Shaping a minibinder against a ClpX-type zinc-binding domain

The target is a ClpX-type zinc-binding (ZB) domain-containing protein from Chloroflexota, possibly just one domain of it. The site spans loops, strands and a helical face, mixing hydrophobic and charged side chains.

The target sequence is: MTNKKRLRGIFLCSFCNKNRDQVQRLIAGPNVFICDECIGLFSHRSSEELEAVNARARRKAPRSIYQCSFCGKKESQVPRFFVGPGEVHICGECIALCCEIIDEESYFPPSQ

The starting binder, 79 residues long, is: NRLEVKPVPREVIVEDDGKKYKKILYMKLYRKNGRMLFVLEGEEYFDENGNKIEEVPESVLKKFKEELKYFDDLFKENQ

The predicted pose of the binder on its target:
């Protein structure tokens, strides 16, 4: 029996810090979480926007290698890569899987 | 290339002031193309007699929070 209780305080999105009861879905990787709102933002980001955001993030905290916090793949191993706050990152393939999870049969947002 | 879905509930037991409390964490494992992610569906709490409780004492919640570092374990168990 599944009970959709929302609990405060323990499970926070690693990208926006909203807790479980402030979002519709919270998806877990190893020691990392991403919410449906952040997934939506990343999935709609243009290639130009992505390059600008990543360049800014790299200048702020330069690293020779970035890894996806969800699957461990290096930035060089994936076609799209999203740099997040601090040490938290997600690749486009993990975002695509997140989108599939959010699109579960009972979840068809009526966008107009 | 198929999205696989599996319920993977997790039971956690703590003791506070000589009483045992149980939490069931309801999650689903999603797997596709070698990638694995979990969705947090919800939680239920029970006293030591198995009765569902909707309000959990703060001291008990703190102990559950101290026990909740286990998504690494979930990923290892389901590799």

All structures and binding outcomes here are computed, not measured. The binder's third strand pairs with target Leu26 and Ala28, while its helix lies over target Ile10, Phe11 and Pro30. Each round alters the template, meaning the best design so far. Substitutions always refer to the binder.

Is Leu37 to Gln predicted to improve on the template? No, it is a large step backward. Leu37, on the third strand, nestles against target Ile27, Phe70, Leu97 and Ile101. With glutamine, no reliable pose emerges, probably because a polar amide suits this oily pocket poorly.

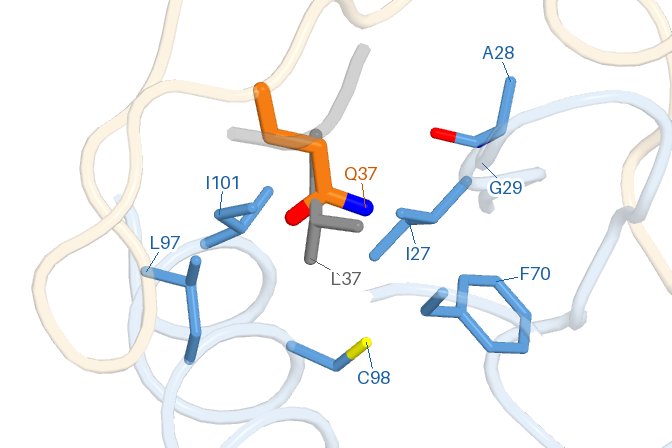
Leu37 (gray) to Gln (orange), overlaid on the earlier pose, with target residues including Ile27, Phe70, Leu97 and Ile101 in blue. Each close-up shows one of several predicted models, with close polar atoms joined by dashes; the description keeps to bonds found in a majority of the models.

Does Glu54 to Gln strengthen the predicted hold? No, it stays roughly where it was. Neither side chain at this loop position makes lasting contact with the target, so the charge seems to matter little.

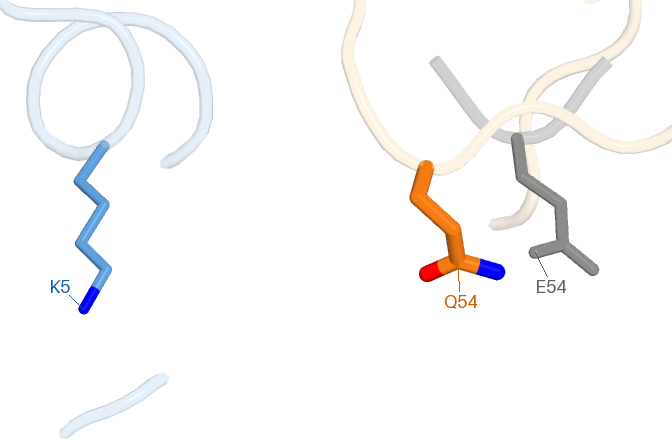
Glu54 to Gln, with target Lys5.

Which way does modelled binding move with Lys32 to Ser? Downward. On the second strand, Lys32 lies against target Glu100 and forms a salt bridge with it. Serine, short and uncharged, only grazes Leu97 and Glu100, which likely explains the loss.

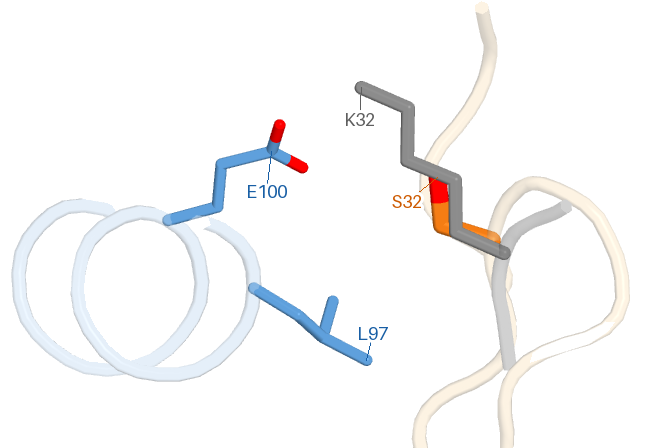
Lys32 to Ser, with target Leu97 and Glu100.

With Pro9 to Glu, Ile24 to Thr and Asp73 to Glu together, is the binder expected to hold on as well as before? Yes, and even better, so this becomes the template. These positions, on the first strand, second strand and helix, make no stable target contact before or after. Elsewhere, binder Asp72 gains a backbone hydrogen bond with target Pro30, while Leu40 loses one to target Arg20 and Leu68 leaves target Ile10. The effect may be indirect, and no single substitution can be credited.

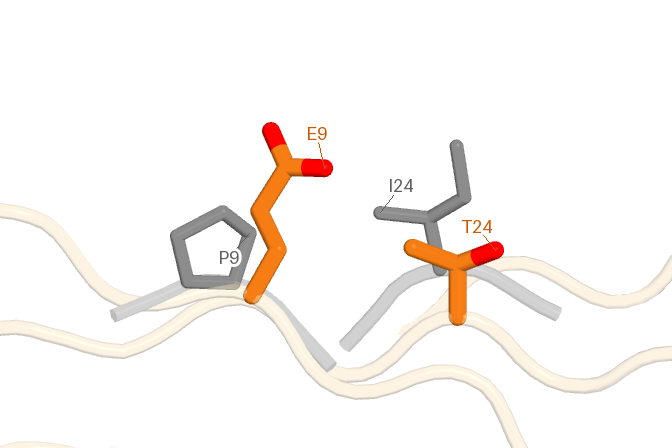
Pro9 to Glu and Ile24 to Thr, with no target residue near enough to draw.

Is Lys32 to Ser a predicted improvement on this new template? No, it is a step backward. The salt bridge with target Glu100 again gives way to a glancing touch, reinforcing the case for a long, positive side chain here.

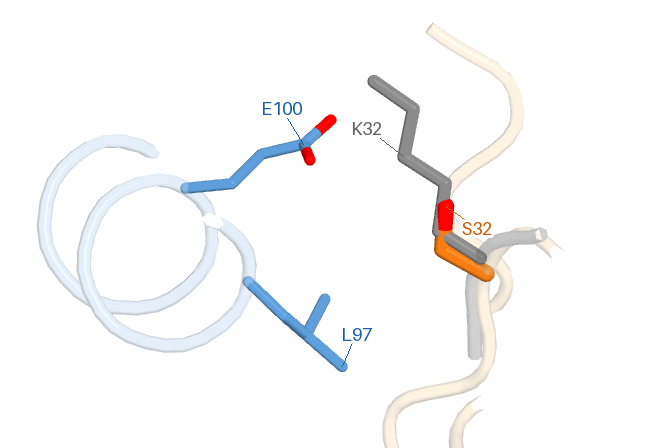
Lys32 to Ser on the new template, with target Leu97 and Glu100.

Does Leu40 to Arg tighten the modelled grip? No, it weakens it. Leu40, on the third strand, rests on target Phe11 and Leu26 and hydrogen-bonds to the Leu26 backbone. Arginine gives these up and sits against target Arg20, so lost packing and charge repulsion probably both contribute.

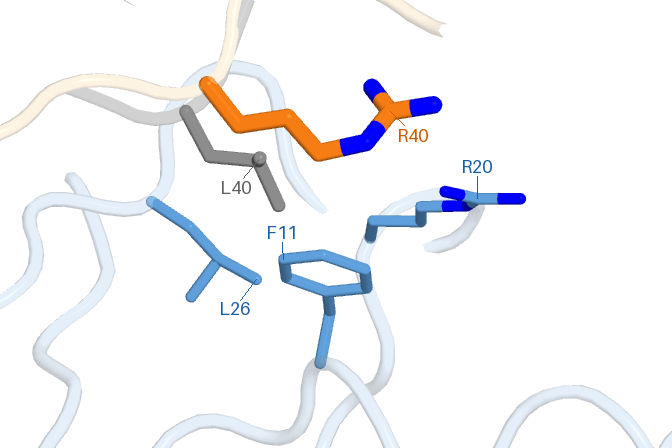
Leu40 to Arg, with target Phe11, Arg20 and Leu26.

Where does Val14 to Glu take predicted binding? Nowhere; it stays about flat. This first-strand position has no persistent target contact with either residue, which may be why it accepts a charge.

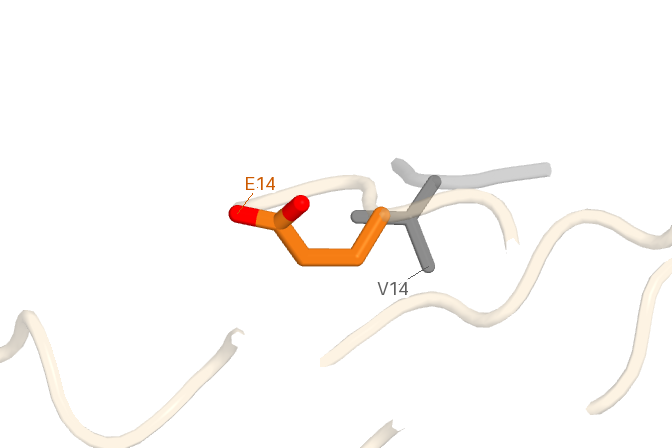
Val14 to Glu, with no target residue within drawing range.

After Lys23 to Met, is the computed hold as good as before? Yes, and better, and the substitution joins the template. Lys23, on the second strand, merely brushes target Phe11, whereas methionine settles against both Ile10 and Phe11. A long, uncharged side chain appears to suit this hydrophobic loop.

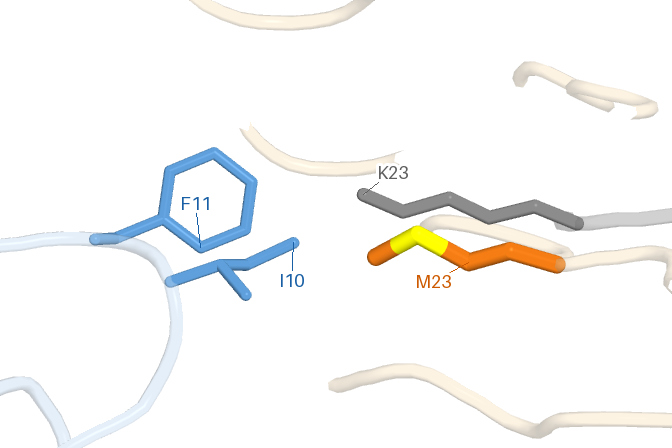
Lys23 to Met, with target Ile10 and Phe11.

Is Asp72 to Gln expected to beat the template? No, the two are roughly equal. This helix position trades its backbone hydrogen bond with target Pro30 for packing against the same residue, apparently an even exchange.

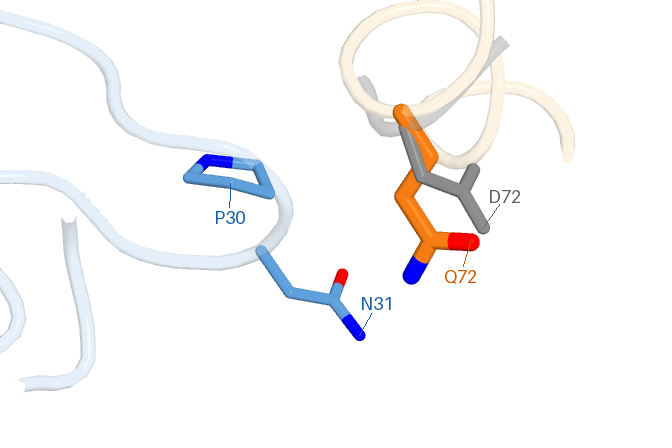
Asp72 to Gln, with target Pro30 and Asn31.

Does Lys65 to Glu strengthen predicted binding? No, binding gets weaker. Both residues lean from the helix onto target Ile10, but the variant loses the contact between binder Met23 and Ile10. That may contribute, although the contacts do not show why reversing the charge hurts.

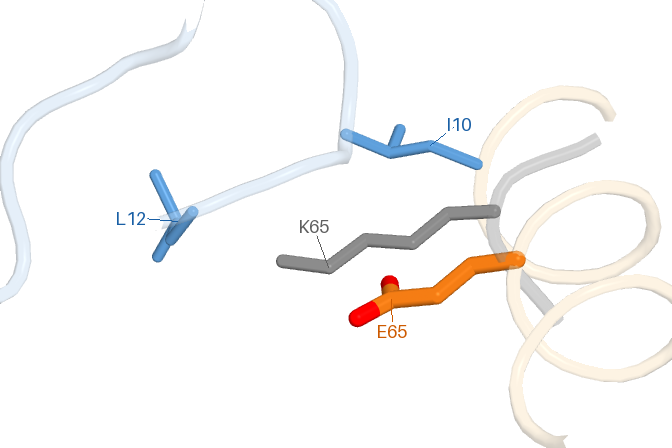
Lys65 to Glu, with target Ile10 and Leu12.

In which direction does Phe38 to Trp send computed binding? Downward. This third-strand position keeps its backbone hydrogen bond with target Ala28, and tryptophan adds packing there. Other contacts appear too, but binder Met23 loses target Ile10, Leu40 loses target Phe33 and Tyr70 loses target Asn31. The bulkier ring may unsettle the surrounding fit.

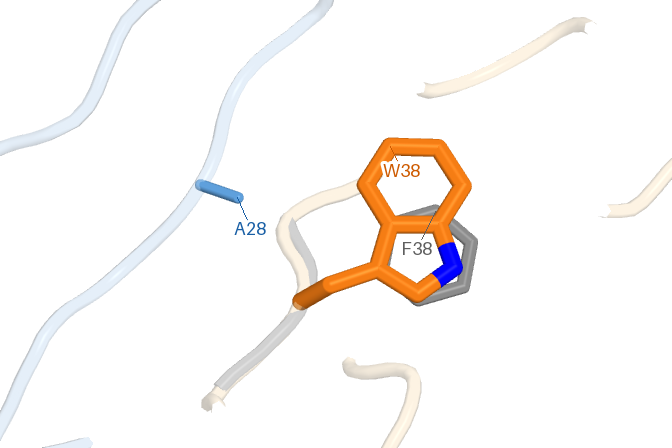
Phe38 to Trp, with target Ala28.

With Tyr70 to Leu, does the binder hold on as well in the prediction? Yes, and better still, so leucine is carried forward. Tyr70, on the helix, touches target Asn31, while leucine has no lasting target contact. Binder Glu43 gains packing with target Phe11 and Leu68 with target Phe33, though Phe71 and Glu41 lose some contacts. The helix may seat better, but the contacts leave the cause open.

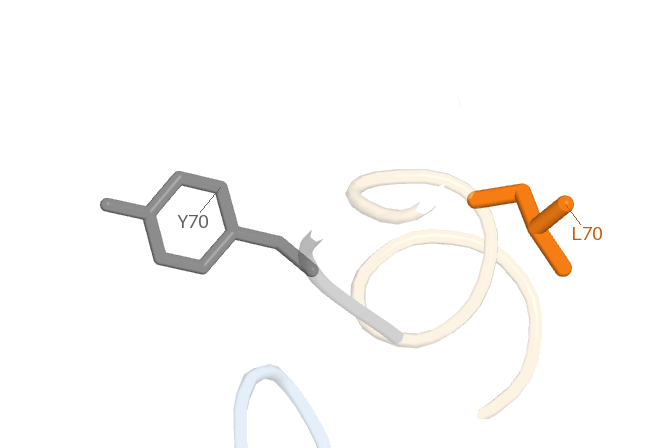
Tyr70 to Leu, with the old binder overlaid on the new pose and no target residue close enough to draw.

Are Lys28 to Arg, Phe38 to Trp and Leu68 to Tyr together a predicted improvement? No, they are a large step backward. On the second strand, position 28 exchanges a salt bridge with target Glu105 for contact with Pro110. Trp38 keeps the backbone bond to target Ala28. On the helix, Leu68 covers target Ile10, Phe11 and Phe33, whereas tyrosine only skims Asn31. Losing that packing is plausibly costly, but Trp38 was already unfavorable alone, and the blame cannot be apportioned.

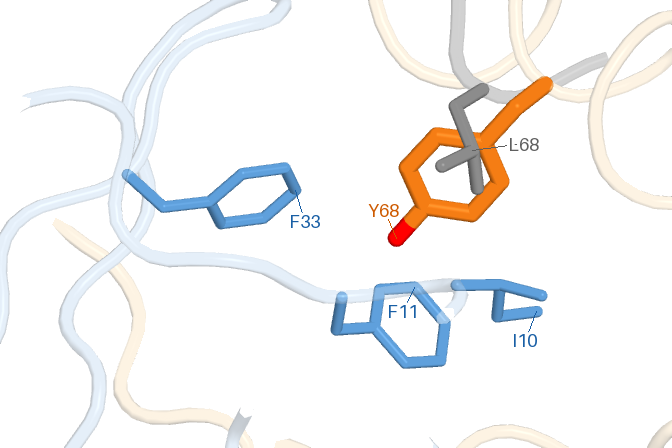
Leu68 to Tyr, with target Ile10, Phe11 and Phe33.

Does Phe71 to Val firm up the modelled hold? No, it loosens it. The ring of Phe71 reaches from the helix to target Ala28, Pro30 and Phe33. Valine scarcely reaches Gly29, and binder Asp72 loses its bond to Pro30. Hydrophobicity without size seems insufficient here.

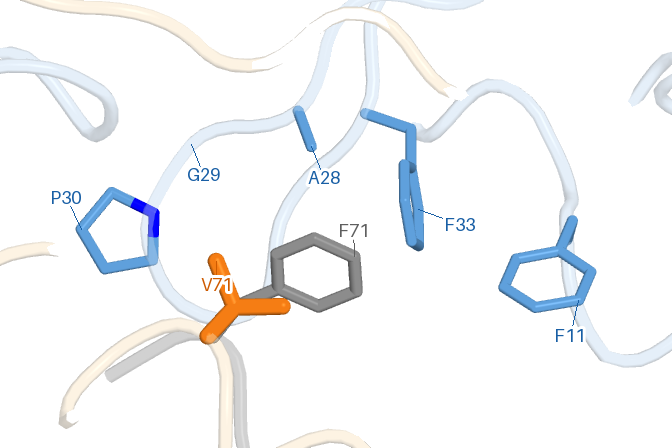
Phe71 to Val, with target Ala28, Gly29, Pro30 and Phe33.

Which way does predicted binding go with Met23 to Thr? Sharply downward. Threonine gives up target Ile10 and Phe11 and only grazes Leu7. Binder Leu25 also leaves Phe11, and Lys28 loses its salt bridge, despite new polar contacts from Glu43 to target Arg6 and Leu7. Taken with the earlier lysine, this suggests position 23 needs both reach and hydrophobicity.

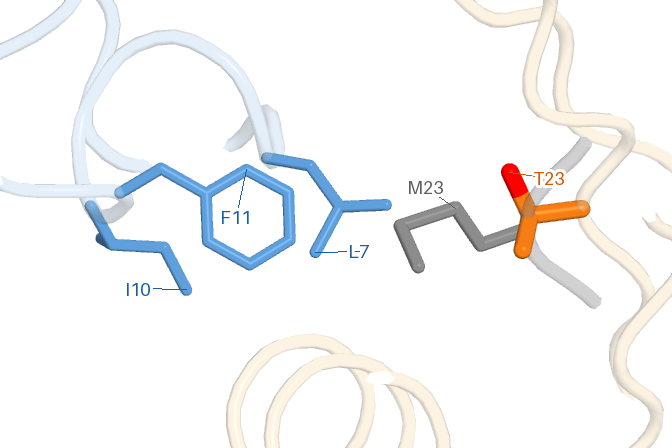
Met23 to Thr, with target Leu7, Ile10 and Phe11.

Is the binder expected to hold on as well with Glu55 to Trp? Yes, about as well, and the template stays. This loop position goes from no stable contact to lying along target Lys4, Lys5 and Arg6. Other binder residues pick up target Leu7, while Met23 loses Ile10. Contacts with this probably flexible tail bring no evident net gain.

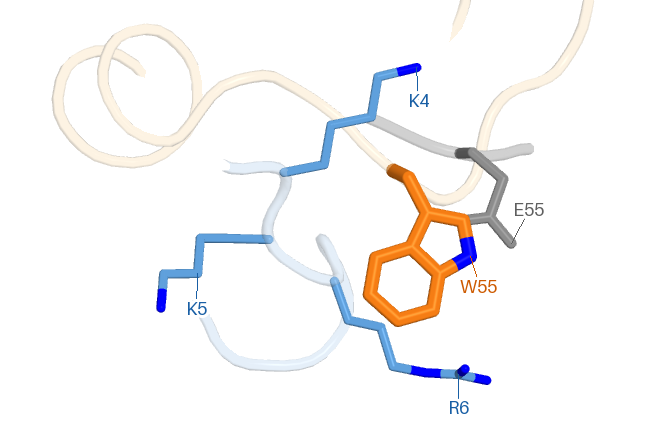
Glu55 to Trp, with target Lys4, Lys5 and Arg6.

Is Glu54 to Met predicted to outdo the template? No, it is roughly equal. Like glutamate and glutamine, methionine finds no lasting partner on the target from this loop.

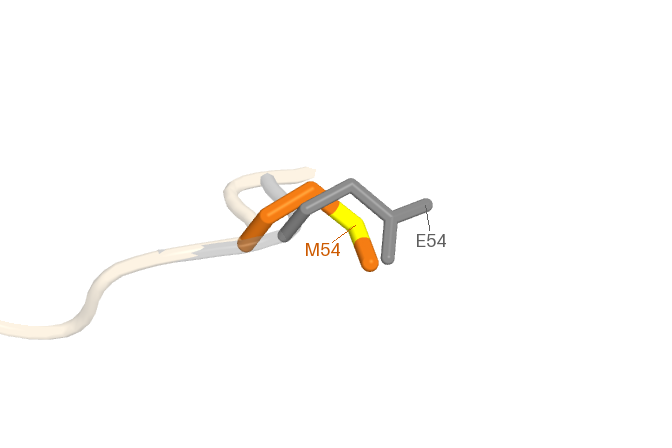
Glu54 to Met, with no target residue near enough to show.

The best design overall carries Pro9 to Glu, Ile24 to Thr, Asp73 to Glu, Lys23 to Met and Tyr70 to Leu. It is predicted to bind far better than the start, with a confidently modelled interface.

Its sequence is: NRLEVKPVEREVIVEDDGKKYKMTLYMKLYRKNGRMLFVLEGEEYFDENGNKIEEVPESVLKKFKEELKLFDELFKENQ

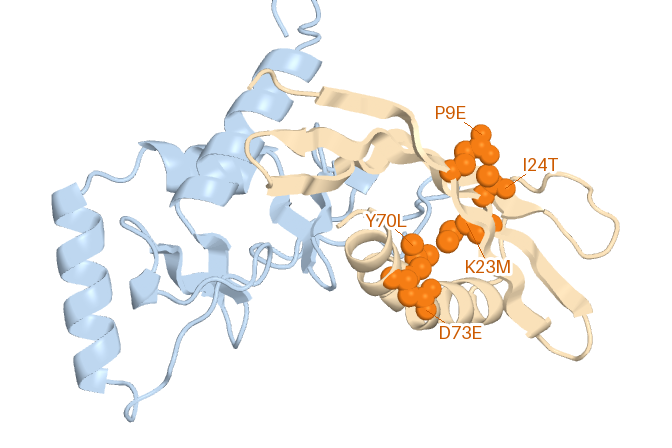
The final complex, with the target pale blue, the binder pale orange and side chains that differ from the start as orange spheres.

The predictions favor a binder that pairs its strand with target Leu26 and Ala28 and covers the hydrophobic patches on either side. On one side, Leu37 fills the pocket of target Ile27, Phe70, Leu97 and Ile101. On the other, Met23, Leu40 and Leu68 gather around target Phe11, with Ile10 and Phe33 alongside, and the large ring of Phe71 covers target Ala28 and Pro30. The acidic helical face appears to want long, positive side chains. Binder Lys32 pairs with target Glu100, the best-supported case, while Lys28 meets Glu105 and Arg35 meets Glu93, though neither was tested alone. The models also prefer lysine to glutamate at binder position 65 and leucine to tyrosine at 70, for less clear reasons.

They disfavor polar residues at binder positions 23 and 37, short ones at 32 and 71, tryptophan at 38, and arginine at 40 beside target Arg20. The substitutions tried at 14, 54, 55 and 72 make little predicted difference, even when they add contacts.